The target is a phage tail assembly protein from Psychromonas, or possibly one domain of it. The site lies mainly along its last helix and the C-terminal tail that follows, and the binder is an antibody Fv.

Target sequence: MVNKITKKVELIKPIDVEEGEPIKSVELREPRAGEMRGLSFTNIMQLDVDTMTVLIPRISDLTERQMLNLSPVNMTPLFTGVVGFFVHIDSPSE

Starting design: VH: EVQLVQSGAEVKKPGASVKVSCKASGFDITKYLIHWVRQRPGQGLEWIGWIDKKLNFAMFDPKFQGKARITVDASISTAYLELSRLRSDDTAVYYCSRIWKGYWGQGTLVTVSS VL: AVVMTQTPLSLPVTLGQPASISCKSSQSLVEFDGNTDLNWFQQRPGQSPKRLIYLASNRASGVPDRFSGSGSGTDFTLKISRVEAEDLGVYYCWQMSDLQVTFGQGTKLEIK

The two are predicted to dock like this:
């Protein structure tokens, strides 16, 4: 049995940083009640940009500033990565 | 044994709507994603969307957003696909599926002709 | 959305000979746990699709061992070591790594 507590999301357009290599992928952690405090579960499932701008910095190494400057092409992979923690996906084996 | 049994063939005129049913047996329809996939004559598989009934949340291919609606009536273990504003190129066999396990309905032919 | 490209679209074969089908994704299908979300369906004429290979290389229950899947990242292959008459039909690769399902165009396996 594998406990899947993180998810790596590949960005379509790397995020430039002041120092170092551009960010090409983001590791998302499974959100817990603490990270979800003050946020609407309905808004998370609707891919609400304001909600995701608050949530993703709580569960990744991205900052709120980076989220506010996020290229629109990266929103789908990041937001879908978050929603995937909640969706009831079949196991392909068994 | 797991089965997905779909409603019978439909013939519709352009502009009409159709609602295809998919009755699940052998599993709890609310615990797994139910997918809808279509296959136009002589063409490949096209994913329409899925529903997670426990979350009451559905996701669609952008091509079908606002055209397709997926629902589940858990009391009769039945999923539905509703397509609106039908066009002749919506003529296809429509399948329901529990896709990860490879459980498929038998398909429902929807013919749209003027 | 992840684009899945299959080649060839039509594959004429001689019974008893090997066959090979390629599938290429527009982005990596490798997940954090090391699994690769690349799957294959088989569709015989007039039938619903059937599960053939899941997570790149695992055969579904009841699938003969002449079928094998391989590959990683973005490049994948389905092989049939010796084609039998019952193998004729259309083969689709597919993925759901981004919660949206996309299929390859399909490869029709047919007798020369």
């Amino acid at each position: 049995m594998v406990n899947k507590i993180t998810k790596k999301v590949e960005l379509i357009k790397p995020i430039d940083v002041e120092e170092g290599e551009p960010i090409k992928s983001v590791e998302l952690r499974e959100p817990r009640a603490g990270e979800m405090r003050g946020l609407s579960f309905t808004n998370i499932m609707q891919l609400d940009v304001d909600t995701m701008t608050v949530l993703i910095p709580r569960i990744s190494d991205l900052t709120e500033r980076q989220m506010l400057n996020l290229s629109p092409v990266n929103m789908t992979p990041l937001f879908t990565g978050v929603v995937g923690f909640f969706v009831h996906i079949d196991s392909p084996s068994e | 044994e797991v089965q997905l049994v779909q409603s019978g063939a439909e013939v519709k005129k352009p502009g009409a709507s159709v609602k295809v049913s998919c009755k699940a047996s052998g599993f709890d329809i609310t615990k797994y994603l139910i997918h809808w996939v279509r296959q136009r004559p002589g063409q490949g598989l096209e994913w329409i969307g899925w529903i997670d009934k426990k979350l009451n949340f559905a996701m669609f291919d952008p091509k079908f957003q606002g055209k397709a609606r997926i629902t589940v009536d858990a009391s009769i273990s039945t999923a539905y696909l509703e397509l609106s504003r039908l066009r002749s190129d919506d003529t296809a066999v429509y399948y329901c599926s529990r896709i990860w396990k490879g459980y498929w309905g038998q398909g429902t032919l929807v013919t749209v002709s003027s | 959305a992840v684009v899945m490209t299959q080649t060839p679209l039509s594959l004429p074969v001689t019974l008893g000979q090997p066959a090979s089908i390629s599938c290429k994704s527009s982005q990596s299908l490798v997940e954090f746990d090391g699994n690769t979300d690349l799957n294959w369906f088989q569709q015989r004429p007039g039938q619903s699709p059937k599960r053939l290979i899941y997570l790149a290389s695992n055969r579904a229950s009841g699938v003969p061992d002449r079928f094998s899947g391989s590959g990683s990242g973005t490049d994948f292959t389905l092989k049939i070591s010796r084609v039998e008459a019952e193998d004729l039909g259309v083969y689709y690769c597919w993925q759901m790594s981004d919660l949206q399902v996309t299929f390859g165009q399909g490869t029709k396996l047919e007798i020369k």

Binder residues are marked HC (heavy chain) or LC (light chain), and numbering runs sequentially along each chain, with no antibody scheme. Binding has not been measured: every structure and outcome here is a computed prediction.

At the start, HC CDR-H2 lies against a hydrophobic patch of the target that includes M45, V83, F86 and V87, and also meets target H88. HC CDR-H3 and nearby LC residues follow the target's tail from I89 to E94. Each mutant is compared with the reference, the best design up to that point.

What happens with HC K101R, which exchanges one positive side chain for another in CDR-H3?

Result: The change is predicted to be neutral, and the starting design remains the reference. The lysine hydrogen-bonds to the backbone of target S91 and S93 and touches E94. Arginine gives up those bonds and rests against target D90, P92 and E94, while LC F32 loses touch with target T6. The gains and losses may simply cancel.

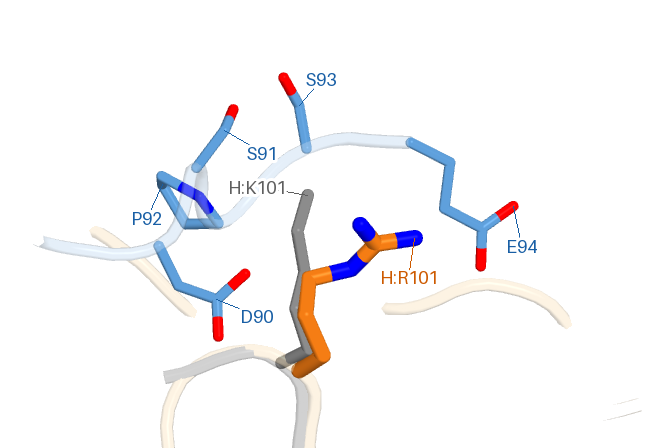
HC K101R beside target D90 to E94, with the old side chain in gray, the new one in orange and the target's residues in blue. Only one of the repeated predictions is pictured each time, with dashes for its possible hydrogen bonds; only those that persist from model to model count as bonds in the text.

How does a mutant fare with HC W100Q in CDR-H3 and LC Y54W in the framework?

Result: The pair is predicted to be beneficial, and this mutant becomes the reference. HC Q100 keeps the tryptophan's contacts with target I89 and D90 but no longer reaches P92. LC W54 covers target P92 and S93, as the tyrosine did. Nearby, LC R51 gains a salt bridge to target E94, and HC R98 fits less closely against D90 while keeping its salt bridge. A broader ring may suit the proline, and a slimmer, polar glutamine the charged tail, but neither change can be credited alone.

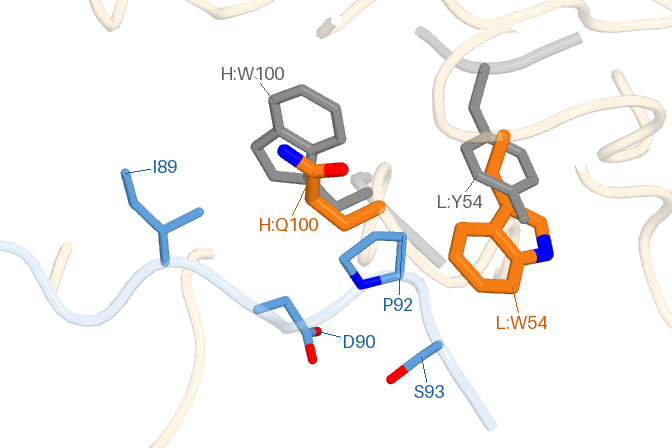
HC W100Q and LC Y54W with target I89, D90, P92 and S93.

HC Y32, in CDR-H1, rests against target D90. What does HC Y32R do?

Result: Arginine is predicted to be harmless but no better, so it is not kept. It replaces the ring's contact with a salt bridge to target D90, and LC M96 comes to touch target I89. That aspartate already pairs with HC R98, so a second positive partner may add little.

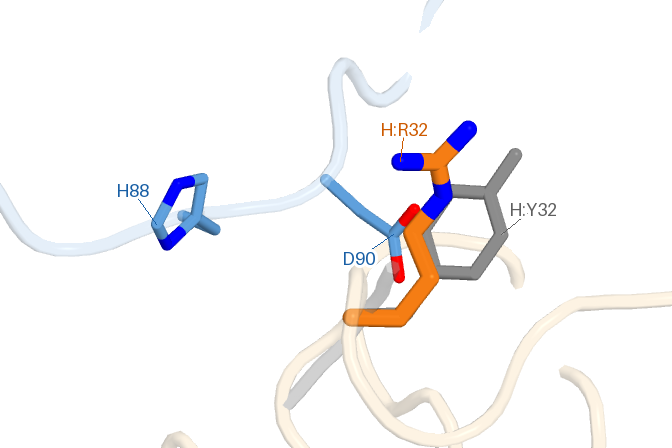
HC Y32R near target H88 and D90.

What about a branched aliphatic side chain at the same place, HC Y32I?

Result: This too is predicted to be neutral, and the reference stands. Isoleucine touches target D90 as tyrosine does, while HC R98 settles closer to D90 and HC K101 meets target S91. Apparently the position needs neither a ring nor a hydroxyl.

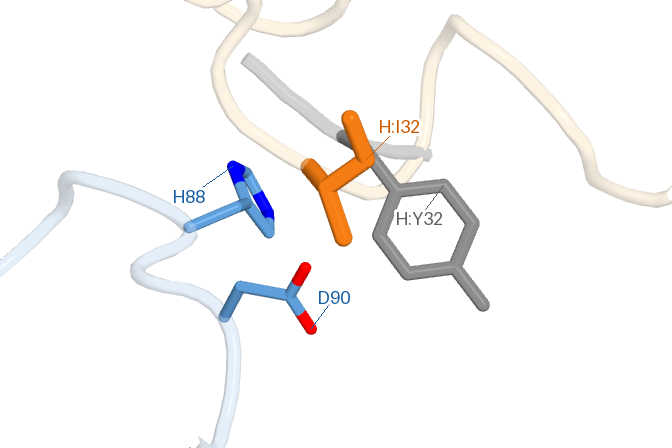
HC Y32I near target H88 and D90.

Is anything gained or lost with HC F57M in CDR-H2?

Result: The mutant is predicted to be neutral and is set aside. Phenylalanine touches target M45 and V83, whereas methionine reaches only V83. HC L55 also loses target M45, and LC M96 picks up I89. A flexible hydrophobic side chain seems adequate here, and contact with M45 looks dispensable.

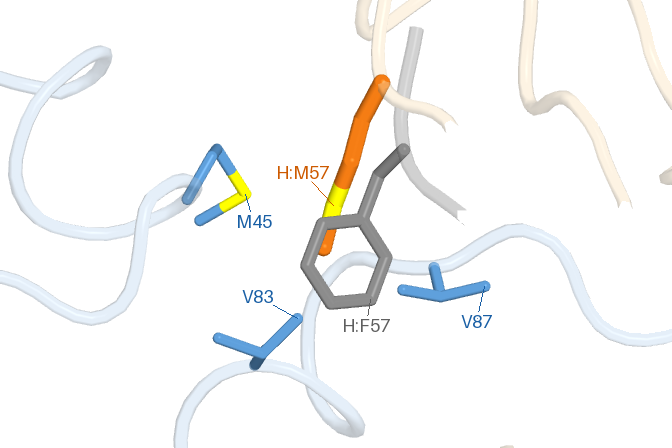
HC F57M with target M45, V83 and V87.

What follows from combining HC Y32F, HC L55Y, HC R98Q and LC L55Y?

Result: Together they are predicted to be strongly deleterious, and none is kept. HC Q98 only grazes target D90, so the salt bridge is gone. HC Y55 retains target F41, M45 and F86 but loses V87 and H88. Target H88 also loses its contact with HC L33 and its side-chain hydrogen bond with HC D52. HC F32 and LC Y55 preserve their contacts with target D90 and P92 respectively, and gains elsewhere, including a bond from the HC L33 backbone to D90, do not compensate. The lost charge pair and the looser hold on H88 are plausible causes, though this mutant cannot separate them.

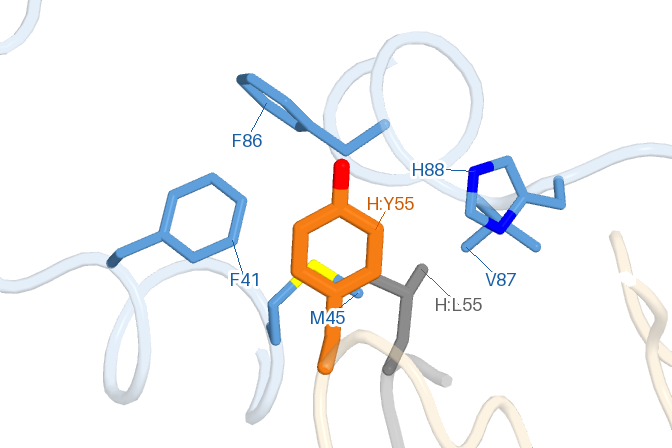
HC L55Y with target F41, M45, F86, V87 and H88.

What is the effect of HC Y32F together with LC S61T in CDR-L2?

Result: No real difference emerges: the pair is predicted to be neutral, and the reference is unchanged. HC F32 still lies against target D90. LC T61 keeps the serine's backbone hydrogen bond to target E94 and adds one from its side chain, perhaps worth little at the exposed end of the tail. This makes HC Y32F an unlikely cause of the previous mutant's decline.

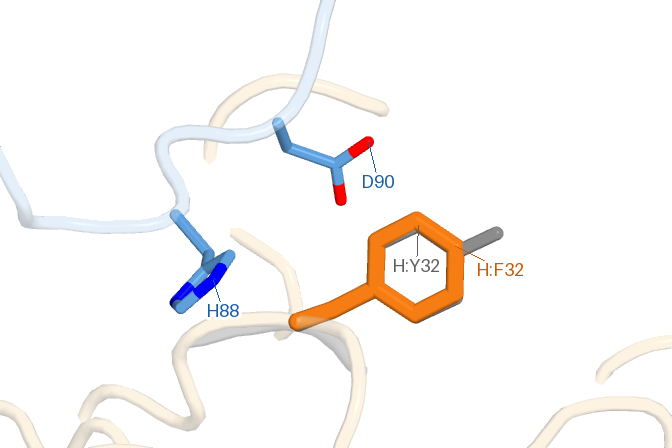
HC Y32F near target H88 and D90.

HC K54, in CDR-H2, leans on target H88. How does HC K54G compare?

Result: Removing the side chain is predicted to be harmless, though it brings no gain and is not adopted. Glycine makes no lasting contact with the target, which suggests that the lysine's contact with H88 contributes little.

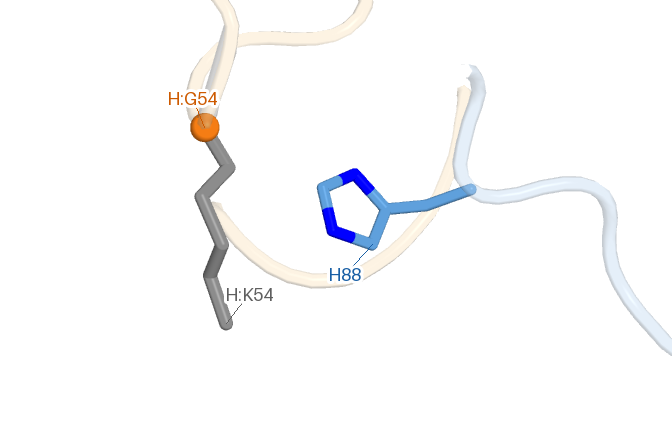
HC K54G beside target H88.

How do HC Y32R and HC L55I behave as a pair?

Result: They are predicted to be neutral, leaving the reference in place. HC R32 again forms a salt bridge with target D90. HC I55 holds target F41, F86 and V87 but lets go of M45 and H88, and HC K101 gains target S91. Since HC Y32R alone is neutral, isoleucine seems a fair substitute for leucine on this hydrophobic patch.

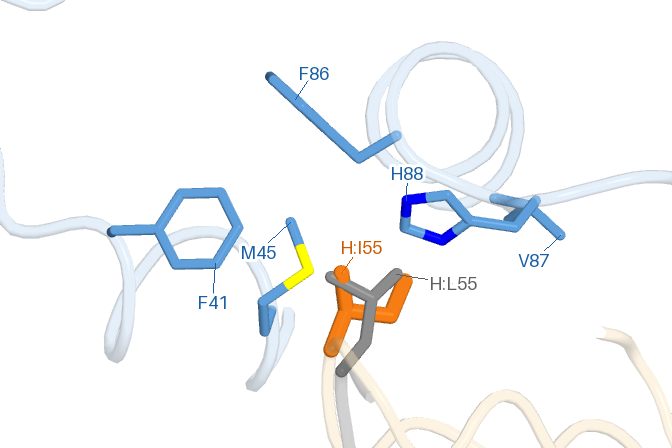
HC L55I with target F41, M45, F86, V87 and H88.

What comes of HC Y32F, HC D52N, HC L55N and LC L99N in one mutant?

Result: The set is predicted to be severely harmful and is discarded. No reliable bound arrangement is found, so only the old contacts can guide an explanation. HC D52 hydrogen-bonds to both the backbone and the side chain of target H88, and asparagine removes its charge. HC L55 covers the hydrophobic patch and LC L99, in CDR-L3, touches target G84; small polar amides are probably poor replacements on such surfaces. The separate effects are unknown.

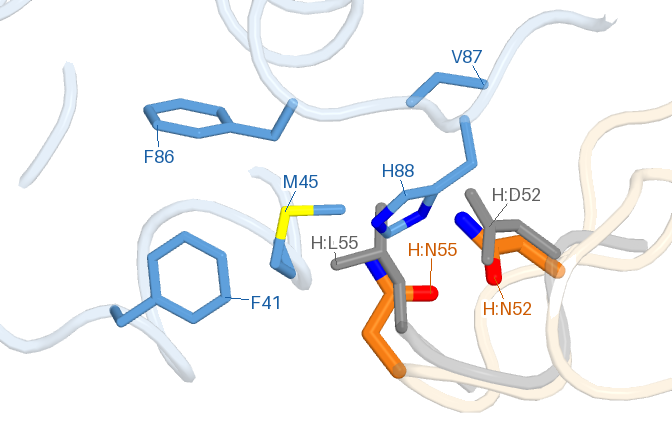
HC L55N and HC D52N, laid onto the reference's pose, with target F41, M45, F86, V87 and H88.

What if HC L33Y in CDR-H1 is combined with HC W50F?

Result: This mutant is predicted to be highly deleterious, and the reference holds. HC L33 touches target V87, H88 and I89. The tyrosine loses I89 and makes its own hydrogen bond to the H88 backbone, while HC D52 loses all contact with H88. HC F50 still meets target V87, and a new salt bridge from HC K101 to target E94 is no rescue. The larger tyrosine may displace the aspartate from its partner, although the smaller ring at HC 50 could contribute.

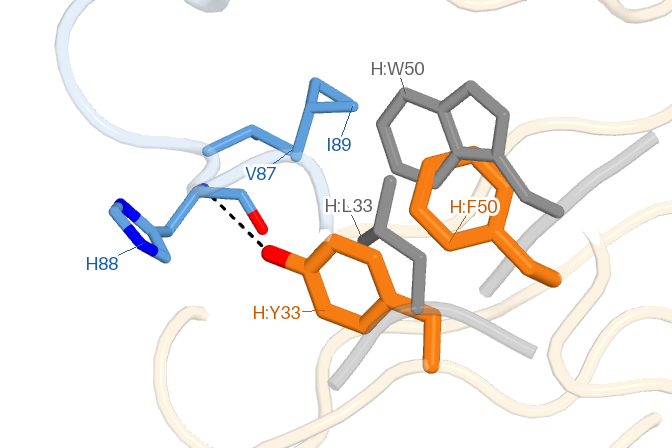
HC L33Y and HC W50F with target V87, H88 and I89.

LC D98, in CDR-L3, has no stable contact with the target. What does LC D98Y do?

Result: Tyrosine is predicted to be helpful, and the mutant becomes the new reference. Its ring reaches target P77 in the last helix, and aromatic rings often stack well against proline. LC L99 gains target V83, LC M96 gains I89, and HC K101 forms a salt bridge with D90, while HC F57 loses V83 and LC F32 loses T6. The benefit probably comes from turning an idle charged residue into a hydrophobic contact, with some help from the shifts around it.

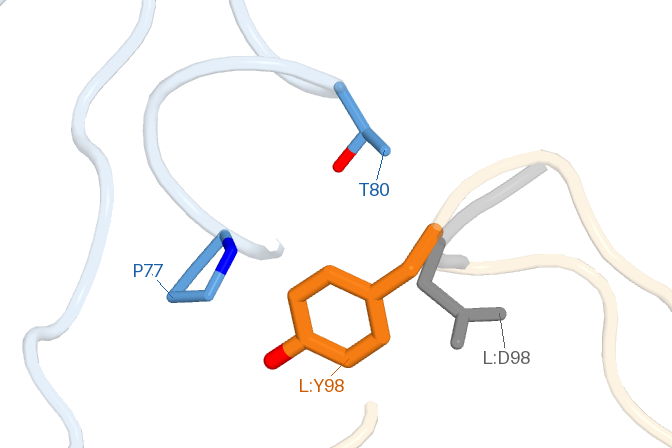
LC D98Y with target P77 and T80, the old binder laid onto the new pose.

How does the design respond to HC L55I, HC A58S, LC F32A and LC S97L?

Result: The combination is predicted to be beneficial, and all of it passes into the reference. HC I55 narrows the leucine's footprint to target F86 and V87. In CDR-L1, LC A32 touches target K8 and E10, where phenylalanine touched K7 and K8. HC 58 and LC 97 make no persistent contact before or after, and LC L99 takes over target I89 from LC M96. The contacts do not clearly explain the gain. HC L55I looked neutral earlier, so the other changes may matter more, perhaps by adjusting how the loops sit.

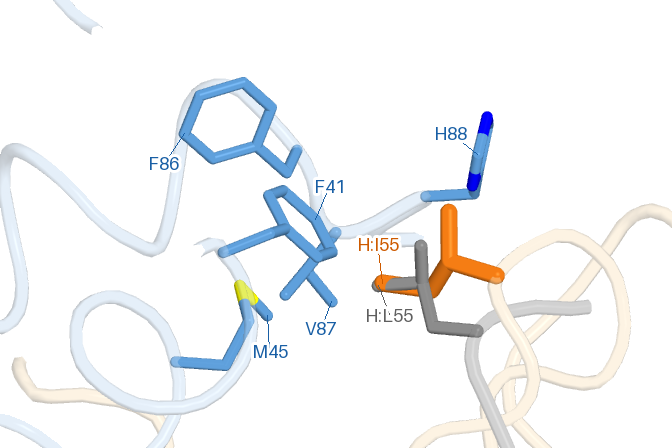
HC L55I with target F41, M45, F86, V87 and H88.

What happens when HC L33F, HC D52P, HC F57V and LC Y98M are made together?

Result: They are predicted to be very harmful, and the reference is retained. The mutant cannot be placed on the target with confidence. In the reference, HC L33 and HC D52 hold the stretch around target H88, HC F57 touches M45, and LC Y98 now spans T76, P77 and T80. Proline cannot supply the aspartate's hydrogen bonds, and phenylalanine at HC 33 may crowd the site, but no single cause can be identified.

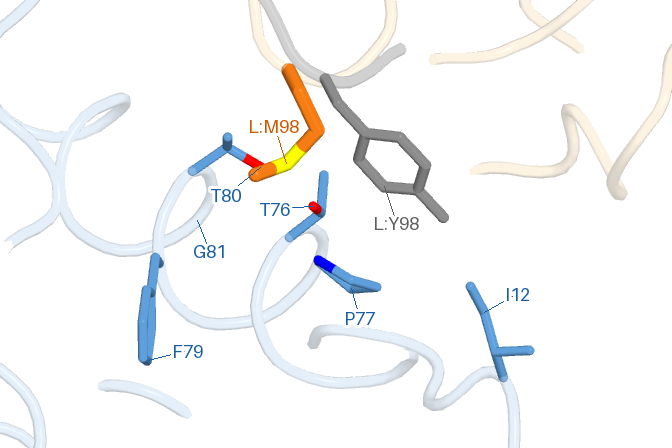
LC Y98M, laid onto the reference's pose, with target residues including T76, P77 and T80.

Where do HC Y32S and LC Y98R leave the design?

Result: The pair is predicted to be deleterious and is not carried forward. HC S32 exchanges the ring's contact with target D90 for a hydrogen bond. LC R98 keeps P77 but loses T76 and T80, and LC L99 loses I89, although CDR-H3 adds contacts along the tail. Because HC 32 has accepted varied side chains, the loss of the LC 98 ring is the likelier cause, but serine is not tested alone.

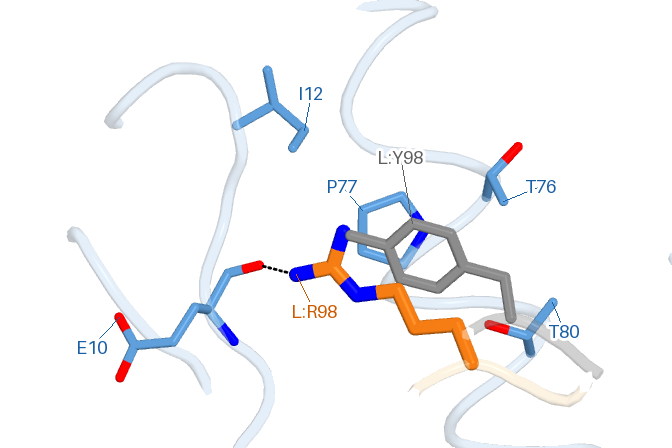
LC Y98R with target E10, I12, T76, P77 and T80.

What does HC D52P do on its own?

Result: This single change is predicted to be strongly deleterious, so the reference stays. Proline touches target V87 but forms none of the aspartate's hydrogen bonds to H88. HC L33 and HC K54 also lose H88, which now meets HC Y32, and HC I55 slides from target F86 to F41 and M45. The aspartate appears to fix the tail's position, though proline may also distort CDR-H2.

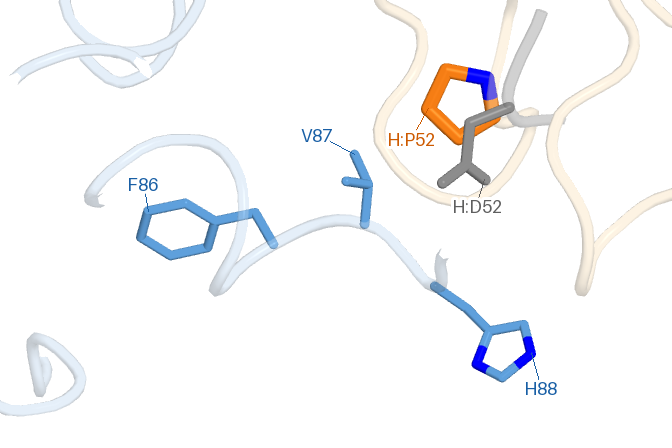
HC D52P with target F86, V87 and H88.

The best design overall carries HC L55I, A58S and W100Q, with LC F32A, Y54W, S97L and D98Y. It is predicted to be far better than the start, and its interface is modelled with confidence.

Final design: VH: EVQLVQSGAEVKKPGASVKVSCKASGFDITKYLIHWVRQRPGQGLEWIGWIDKKINFSMFDPKFQGKARITVDASISTAYLELSRLRSDDTAVYYCSRIQKGYWGQGTLVTVSS VL: AVVMTQTPLSLPVTLGQPASISCKSSQSLVEADGNTDLNWFQQRPGQSPKRLIWLASNRASGVPDRFSGSGSGTDFTLKISRVEAEDLGVYYCWQMLYLQVTFGQGTKLEIK

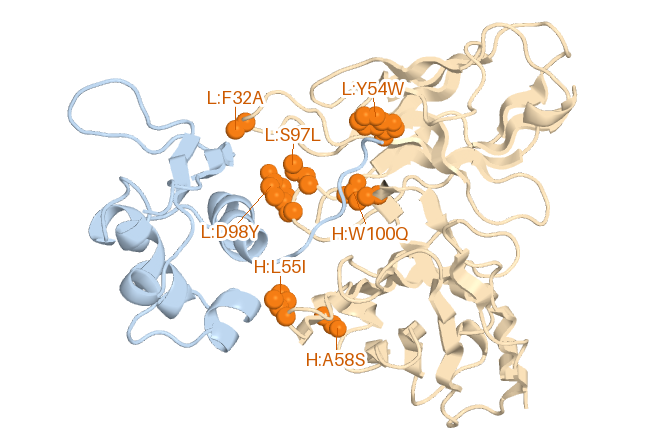
The whole final complex, with the target in pale blue, the binder in pale orange and the side chains that differ from the start as orange spheres.

On this target, the predictions favor an aspartate at HC 52 that hydrogen-bonds to target H88, supported by HC L33 and HC W50 against V87, and by leucine or isoleucine at HC 55 against F86 and V87. Along the target's last helix they favor an aromatic ring at LC 98 over P77, with a hydrophobic LC L99 beside it. Along the tail, the best design pairs HC R98 with target D90 and LC R51 with E94, and combines a slim HC Q100 with a broad LC W54 over P92.

HC 32, 54, 57 and 101 tolerate some variation, and extra polar bonds to the tail do not by themselves bring a predicted gain. The clearest thing to avoid is proline at HC 52. On the weaker evidence of combined changes, the predictions also disfavor bulky rings at HC 33 or 55, polar residues at HC 55 or LC 99, loss of the charge at HC 98, and loss of the ring at LC 98.